Point mutations in a minibinder against a Eubacteriales RNA polymerase sigma subunit

A tryptophan, next to a tyrosine in a helix, marks the surface of the target considered here, an RNA polymerase sigma subunit from Eubacteriales. The binder is a helical miniprotein of 85 residues.

The target sequence, which may represent a single domain, is: MKDVQIIELFWQRDETALLEVENKYANYCFAIAWKILMSKEDSEECVNDTWLAAWNTIPPKRPSILSSFLGRITRNFAISNLRKKYAAKRADMYINNMNDILREVEILNQQTIHSLEHEEAEEELVRLLNEFLETLKERDRDIFLRRYWHMDSMEELAKRHDLSESAVKANLFRTRKKLEKIMRKEKYLK

The starting binder sequence is: SSFESKFNEIKPRLGERGKLVELAKEGKLSEEDFEEVKDEVSAVLPNGKERAIEAYKNGDKETLVKLLIKAVAKKYILNAFILDN

Structure prediction before any mutation:
Amino acid sequence: MKDVQIIELFWQRDETALLEVENKYANYCFAIAWKILMSKEDSEECVNDTWLAAWNTIPPKRPSILSSFLGRITRNFAISNLRKKYAAKRADMYINNMNDILREVEILNQQTIHSLEHEEAEEELVRLLNEFLETLKERDRDIFLRRYWHMDSMEELAKRHDLSESAVKANLFRTRKKLEKIMRKEKYLK
Amino acid sequence: SSFESKFNEIKPRLGERGKLVELAKEGKLSEEDFEEVKDEVSAVLPNGKERAIEAYKNGDKETLVKLLIKAVAKKYILNAFILDN
Repeated sequence: MKDVQIIELFWQRDETALLEVENKYANYCFAIAWKILMSKEDSEECVNDTWLAAWNTIPPKRPSILSSFLGRITRNFAISNLRKKYAAKRADMYINNMNDILREVEILNQQTIHSLEHEEAEEELVRLLNEFLETLKERDRDIFLRRYWHMDSMEELAKRHDLSESAVKANLFRTRKKLEKIMRKEKYLK
Repeated sequence: SSFESKFNEIKPRLGERGKLVELAKEGKLSEEDFEEVKDEVSAVLPNGKERAIEAYKNGDKETLVKLLIKAVAKKYILNAFILDN
């Protein structure tokens, strides 16, 4: 069902809107919550809360991009849940926005990417990503962008490109290694 | 699934998220669309919310598009190293 039709079901107060939005967007919203919470039960709760919030805000809302609207709601629920967890253990008022939450996760794992705090460094990162993507064959680029921008599952990517899920995983691994190498060369990673 | 059909038709351009960046380039961001832009930039850019608000208020489309592209680029990199590792 197209997003415009789903939104009209919400406006008509037709409860089948909840079934249609779950069928279409449950995986997308789950992936957003999972990245923040890393808990299946908590992530499923955020996704269910998202449907109720959409029901209570459409109408009068009429989002131009339904996926972005739902993702925002899910992300806000996931951040709220994460704050409650930190409030119960090592509550810290600095952990009240996404950048602080992502920084806390990085500290706990002690890896990954140096935080870029300067505007010039942000422009260099965009240029580096552009150059990296231009080095990829079209299939490799499509797999990478759909995985990390559109949150496509391994199964969806496998079907799209007529590959096994293992082959998709291997492809993404090689592509991430290419990115990692370029980022080390440019001194964004150790 | 319904998610498969929708996402299989999307062809992202270099760090751009299709419709949202396209609307920003054309100066067609509604207030509701701009709420999403604020979320995207504030999640990964220092003072991203304030920088986006100033650009939107002044009608500075070029700065708004640059902020969004920067936020998208950083989000791709974070996703690539966090989501599957």

However plausible they seem, all structures and binding effects described here are computed, not measured. Every mutation is in the binder, and each mutant is compared with the template, meaning the best design up to that point.

The p.Arg17His mutant is level with the template in the prediction and is not retained. Arg17, in binder helix 2, rests against target Trp149, and histidine keeps that contact while adding a hydrogen bond to it. The binder shifts, and its Lys70 no longer packs against target Glu123, so the gain and loss may offset each other.

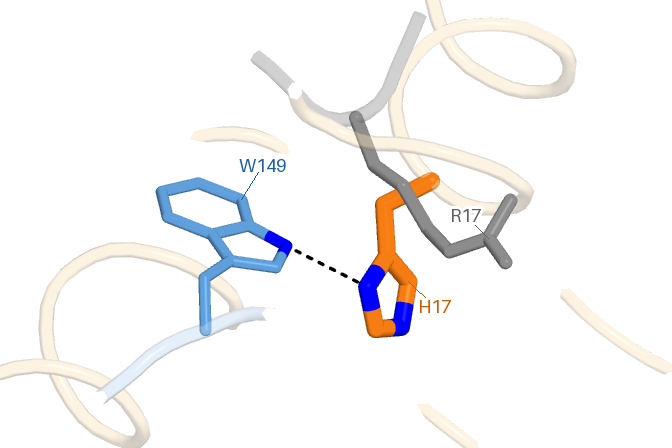
The p.Arg17His mutation beside target Trp149, with the old side chain in gray, the new one in orange and the target in blue. These views use one predicted model apiece and draw its polar contacts as dashes; some don't hold up in repeat predictions, and the text doesn't count them.

The p.Lys6Leu mutation is predicted to strengthen binding greatly, and this mutant becomes the template. Lys6, in helix 1, has no stable partner, whereas leucine lies against target Val126, Leu129 and Asn130 and hydrogen-bonds to Asn130 through its backbone. The binder repositions, bringing its Ser2, Phe3 and Glu9 against target Asn130, Glu123 and Arg141, respectively, while salt bridges to target Arg72 and Glu119 are lost. A nonpolar side chain probably suits this largely hydrophobic patch better than a charged one, helping to seat the helix.

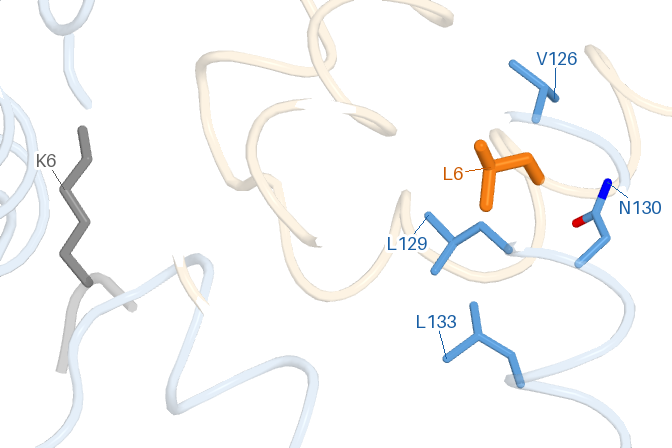
The p.Lys6Leu mutation with target Val126, Leu129, Asn130 and Leu133.

With p.Ala73Phe, the design comes out far behind in the prediction, and alanine stays. Ala73, in helix 5, sits against target Val126, but the mutant cannot be placed reliably on the target. A phenyl ring is probably too large for a space that accommodates a methyl group.

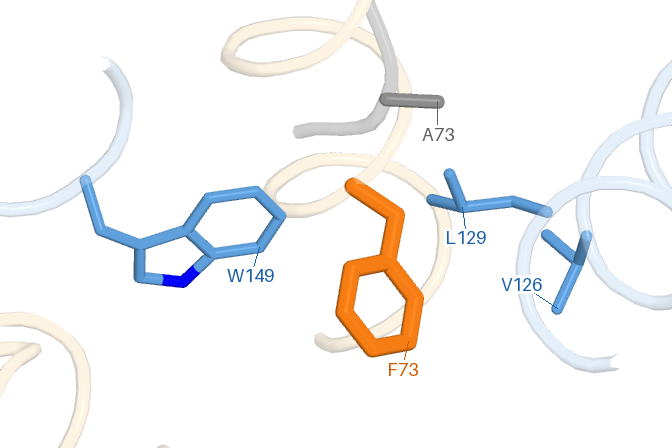
The p.Ala73Phe mutation with target Val126, Leu129 and Trp149.

The p.Leu6Val mutation is predicted to weaken binding greatly and is dropped. Leu6 spans target Val126, Leu129 and Asn130, while the valine mutant has no dependable bound arrangement. Hydrophobicity alone seems insufficient: valine is shorter, branches next to the backbone and is less favorable in a helix.

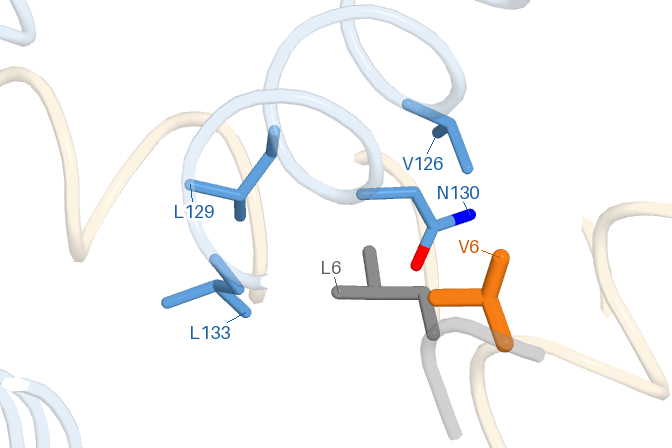
The p.Leu6Val mutation, overlaid on the template's pose, with target Val126, Leu129, Asn130 and Leu133.

The p.Glu9Asp mutant falls far behind in the prediction, leaving the template unchanged. Glu9, in helix 1, lies along target Arg141 and forms a salt bridge with it. In the shifted complex, aspartate loses both interactions and sits near target Glu134. The shorter side chain probably leaves its negative charge unpaired and exposed to repulsion.

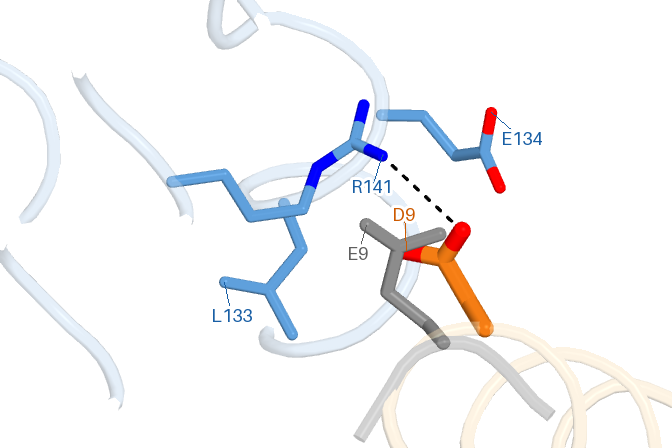
The p.Glu9Asp mutation with target Leu133, Glu134 and Arg141.

For p.Leu14Ile, much weaker binding is predicted, and leucine is kept. Leu14, in helix 1, touches target Trp149, whereas isoleucine meets target His150 instead. Contacts rearrange along the helix, and binder Leu6 leaves target Val126. Loss of the tryptophan contact, together with this displacement, may account for the large effect of a conservative mutation.

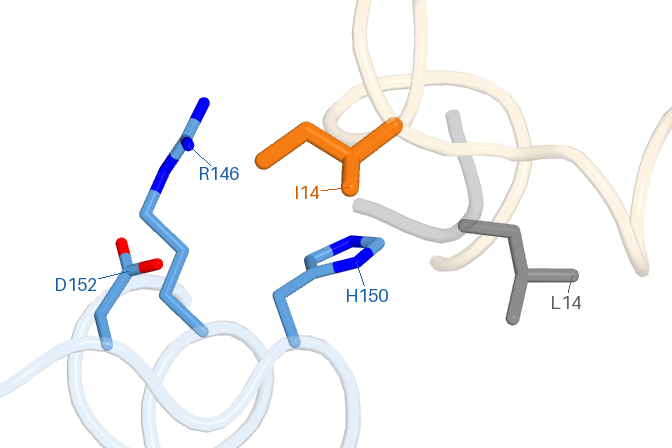
The p.Leu14Ile mutation with target Arg146, His150 and Asp152.

The p.Lys74Asp mutation is predicted to weaken binding severely and is not carried forward. Lys74, in helix 5, leans on target Leu125, and no reliable complex emerges with aspartate. Aspartate lacks the long aliphatic stem of lysine and brings negative charge toward an acidic part of the target, either of which could contribute.

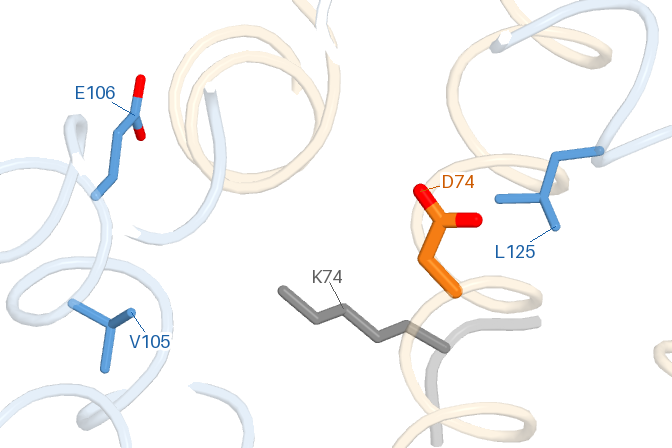
The p.Lys74Asp mutation with target Val105, Glu106 and Leu125.

The prediction puts p.Leu45Tyr far behind the template, which stands. Leu45, in a binder loop, contacts target Glu122, but the placement of the tyrosine mutant is uncertain. The ring may fit poorly or disturb the loop, although there are no new contacts to confirm this.

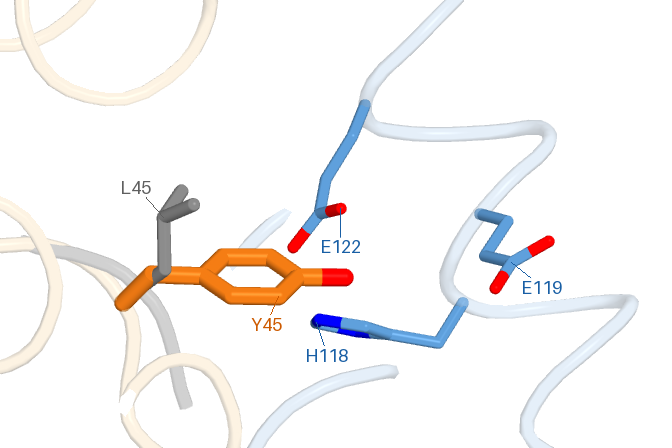
The p.Leu45Tyr mutation, overlaid on the template's pose, with target His118, Glu119 and Glu122.

The p.Lys66Tyr mutant comes out far behind in the prediction and is set aside. Lys66, in helix 5, pairs with target Glu123 in the starting design but has no persistent contact in the template, and the mutant yields no trustworthy complex. Direct contacts do not explain this result, though a positive charge near the target's glutamates may matter.

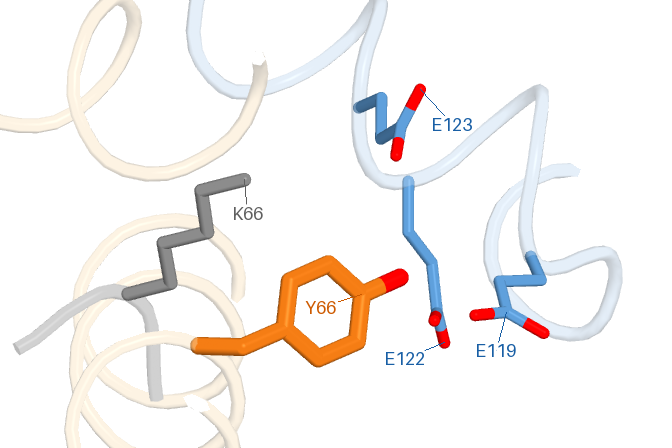
The p.Lys66Tyr mutation with target Glu119, Glu122 and Glu123.

With p.Arg13Lys, binding is predicted to weaken greatly, so the template is unchanged. Arg13, in helix 1, forms salt bridges with target Glu138 and Asp142 and lies against Asp142 and Leu145. Lysine keeps the Asp142 bridge and a backbone hydrogen bond to target His150, but loses the Glu138 bridge and the packing. Among other changes, binder Leu6 loses target Val126. Positive charge alone is apparently not enough here.

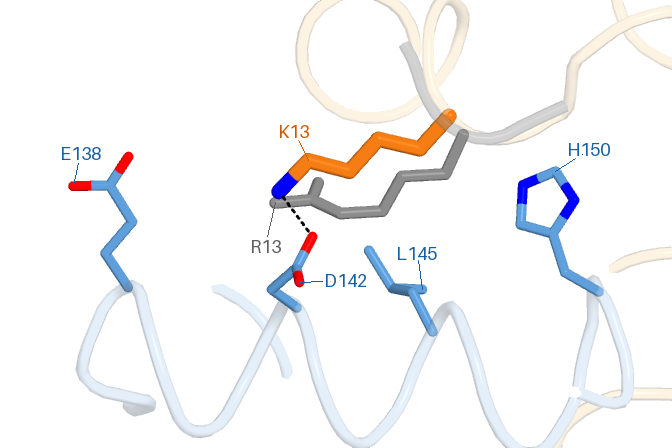
The p.Arg13Lys mutation with target Glu138, Asp142, Leu145 and His150.

The p.Arg13Tyr mutant comes out ahead in the prediction and becomes the template, with Leu6 retained. Tyrosine gives up the salt bridges of arginine but hydrogen-bonds to target Asp142 and packs against Asp142, Leu145 and Arg146, while its backbone bonds to target Trp149 and His150. The binder shifts, and its Arg51 regains a salt bridge with target Glu119. Taken with the lysine result, this suggests that the site favors a broad, flat group able to donate a hydrogen bond.

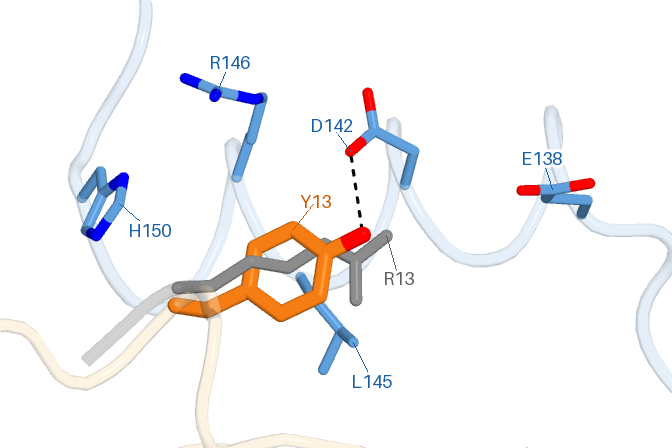
The p.Arg13Tyr mutation with target Glu138, Asp142, Leu145, Arg146 and His150.

The p.Leu45Lys mutation is predicted to weaken binding sharply and is discarded. Lysine might in principle pair with target Glu122, which the loop leucine touches, yet the mutant finds no well-defined position. Since tyrosine also fares poorly, the loop may need the moderate size and nonpolar character of leucine.

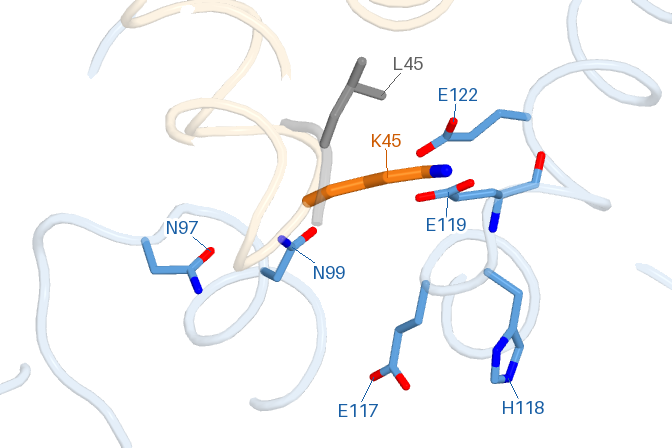
The p.Leu45Lys mutation, overlaid on the template's pose, with target residues including His118, Glu119 and Glu122.

For p.Glu9Ile, binding is predicted to strengthen, and Ile9 joins Leu6 and Tyr13 in the template. Position 9 exchanges its salt bridge and packing with target Arg141 for a nonpolar contact with target Leu133. As the binder adjusts, its Ser2 meets target Arg127 and its Ser5 hydrogen-bonds to target Glu134. The salt bridge is thus dispensable in the model. An acid seems tolerable here when it reaches Arg141, while isoleucine uses the hydrophobic surface and avoids the repulsion suspected for aspartate.

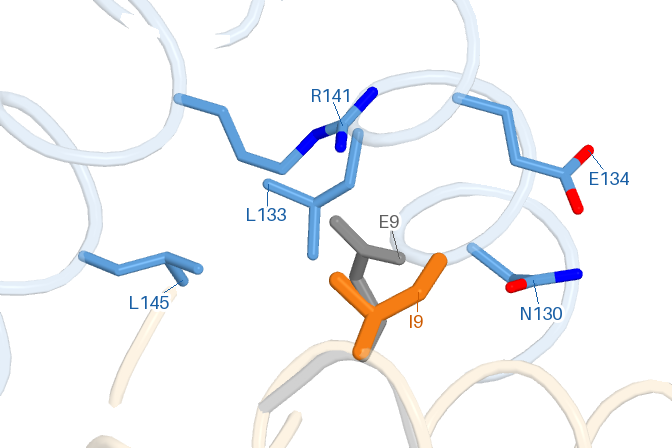
The p.Glu9Ile mutation with target Asn130, Leu133, Glu134, Arg141 and Leu145.

On this template, p.Arg17His leaves predicted binding essentially unchanged, and arginine stays. Both side chains rest on target Trp149, this time without a hydrogen bond from histidine. A shift brings binder Tyr13 against target His150, with no evident benefit. Either residue appears able to cover this part of the tryptophan.

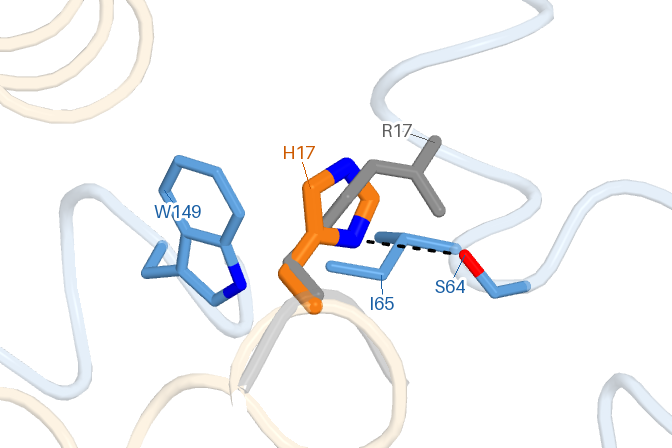
The p.Arg17His mutation with target Ser64, Ile65 and Trp149.

The p.Ala80Tyr mutation is predicted to weaken binding greatly and is not kept. Ala80, in helix 5, nestles against target Phe144 and Tyr148. Tyrosine preserves those contacts, reaches target Arg176 and Leu179, and forms hydrogen bonds with Arg176. However, the binder moves: its Ser5 loses hydrogen bonds to target Asn130 and Glu134, and its Leu6 no longer packs against Asn130. The bulky ring probably levers helix 1 out of its preferred position, at a cost that the added contacts do not repay.

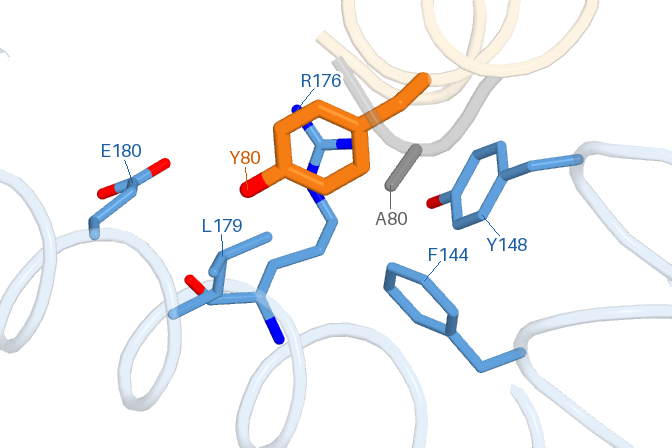
The p.Ala80Tyr mutation with target Phe144, Tyr148, Arg176, Leu179 and Glu180.

The p.Leu14Val mutant comes out about even in the prediction and is not adopted. Although the binder moves, valine keeps the contact that leucine makes with target Trp149. Isoleucine, which also branches next to the backbone, loses that contact, so staying on the tryptophan may matter more than branching. The comparison is tentative because the two mutants have different templates.

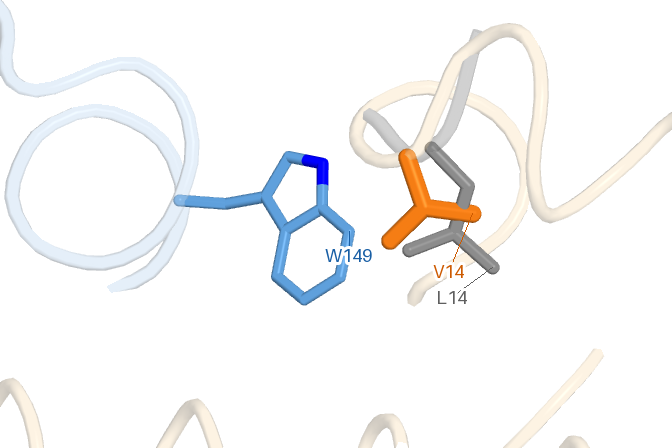
The p.Leu14Val mutation beside target Trp149.

The best design overall is p.Lys6Leu/p.Glu9Ile/p.Arg13Tyr, which comes out far ahead of the starting binder in the prediction and has a confidently modelled interface. Its sequence is: SSFESLFNIIKPYLGERGKLVELAKEGKLSEEDFEEVKDEVSAVLPNGKERAIEAYKNGDKETLVKLLIKAVAKKYILNAFILDN

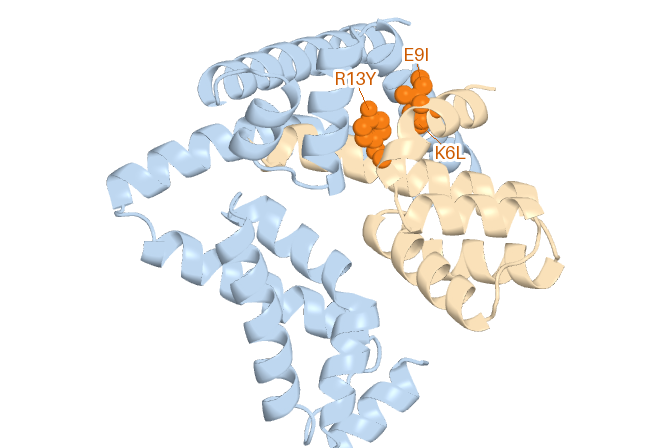
The whole final complex, with the target in pale blue, the binder in pale orange and the side chains that differ from the start as orange spheres.

Against this target, the predictions favor an interface carried by binder helices 1 and 5. In helix 1, they favor leucine at position 6 against target Val126 and Leu129, nonpolar isoleucine at 9 against target Leu133, tyrosine at 13 across target Asp142, Leu145 and Arg146, and an aliphatic residue at 14 that stays on target Trp149. In helix 5, they favor small side chains at 73 and 80 and retention of the lysines at 66 and 74. Binder Tyr76, Ile77 and Phe81 cover further hydrophobic surface, and binder Asp84 pairs with target Arg147 and Arg176, although no mutant tests these positions. Leucine is preferred at loop position 45, while position 17 accepts arginine or histidine. The predictions disfavor aromatic rings at 45, 66, 73 and 80, aspartate at 9 and 74, lysine at 6, 13 and 45, and the seemingly conservative choices of valine at 6 and isoleucine at 14.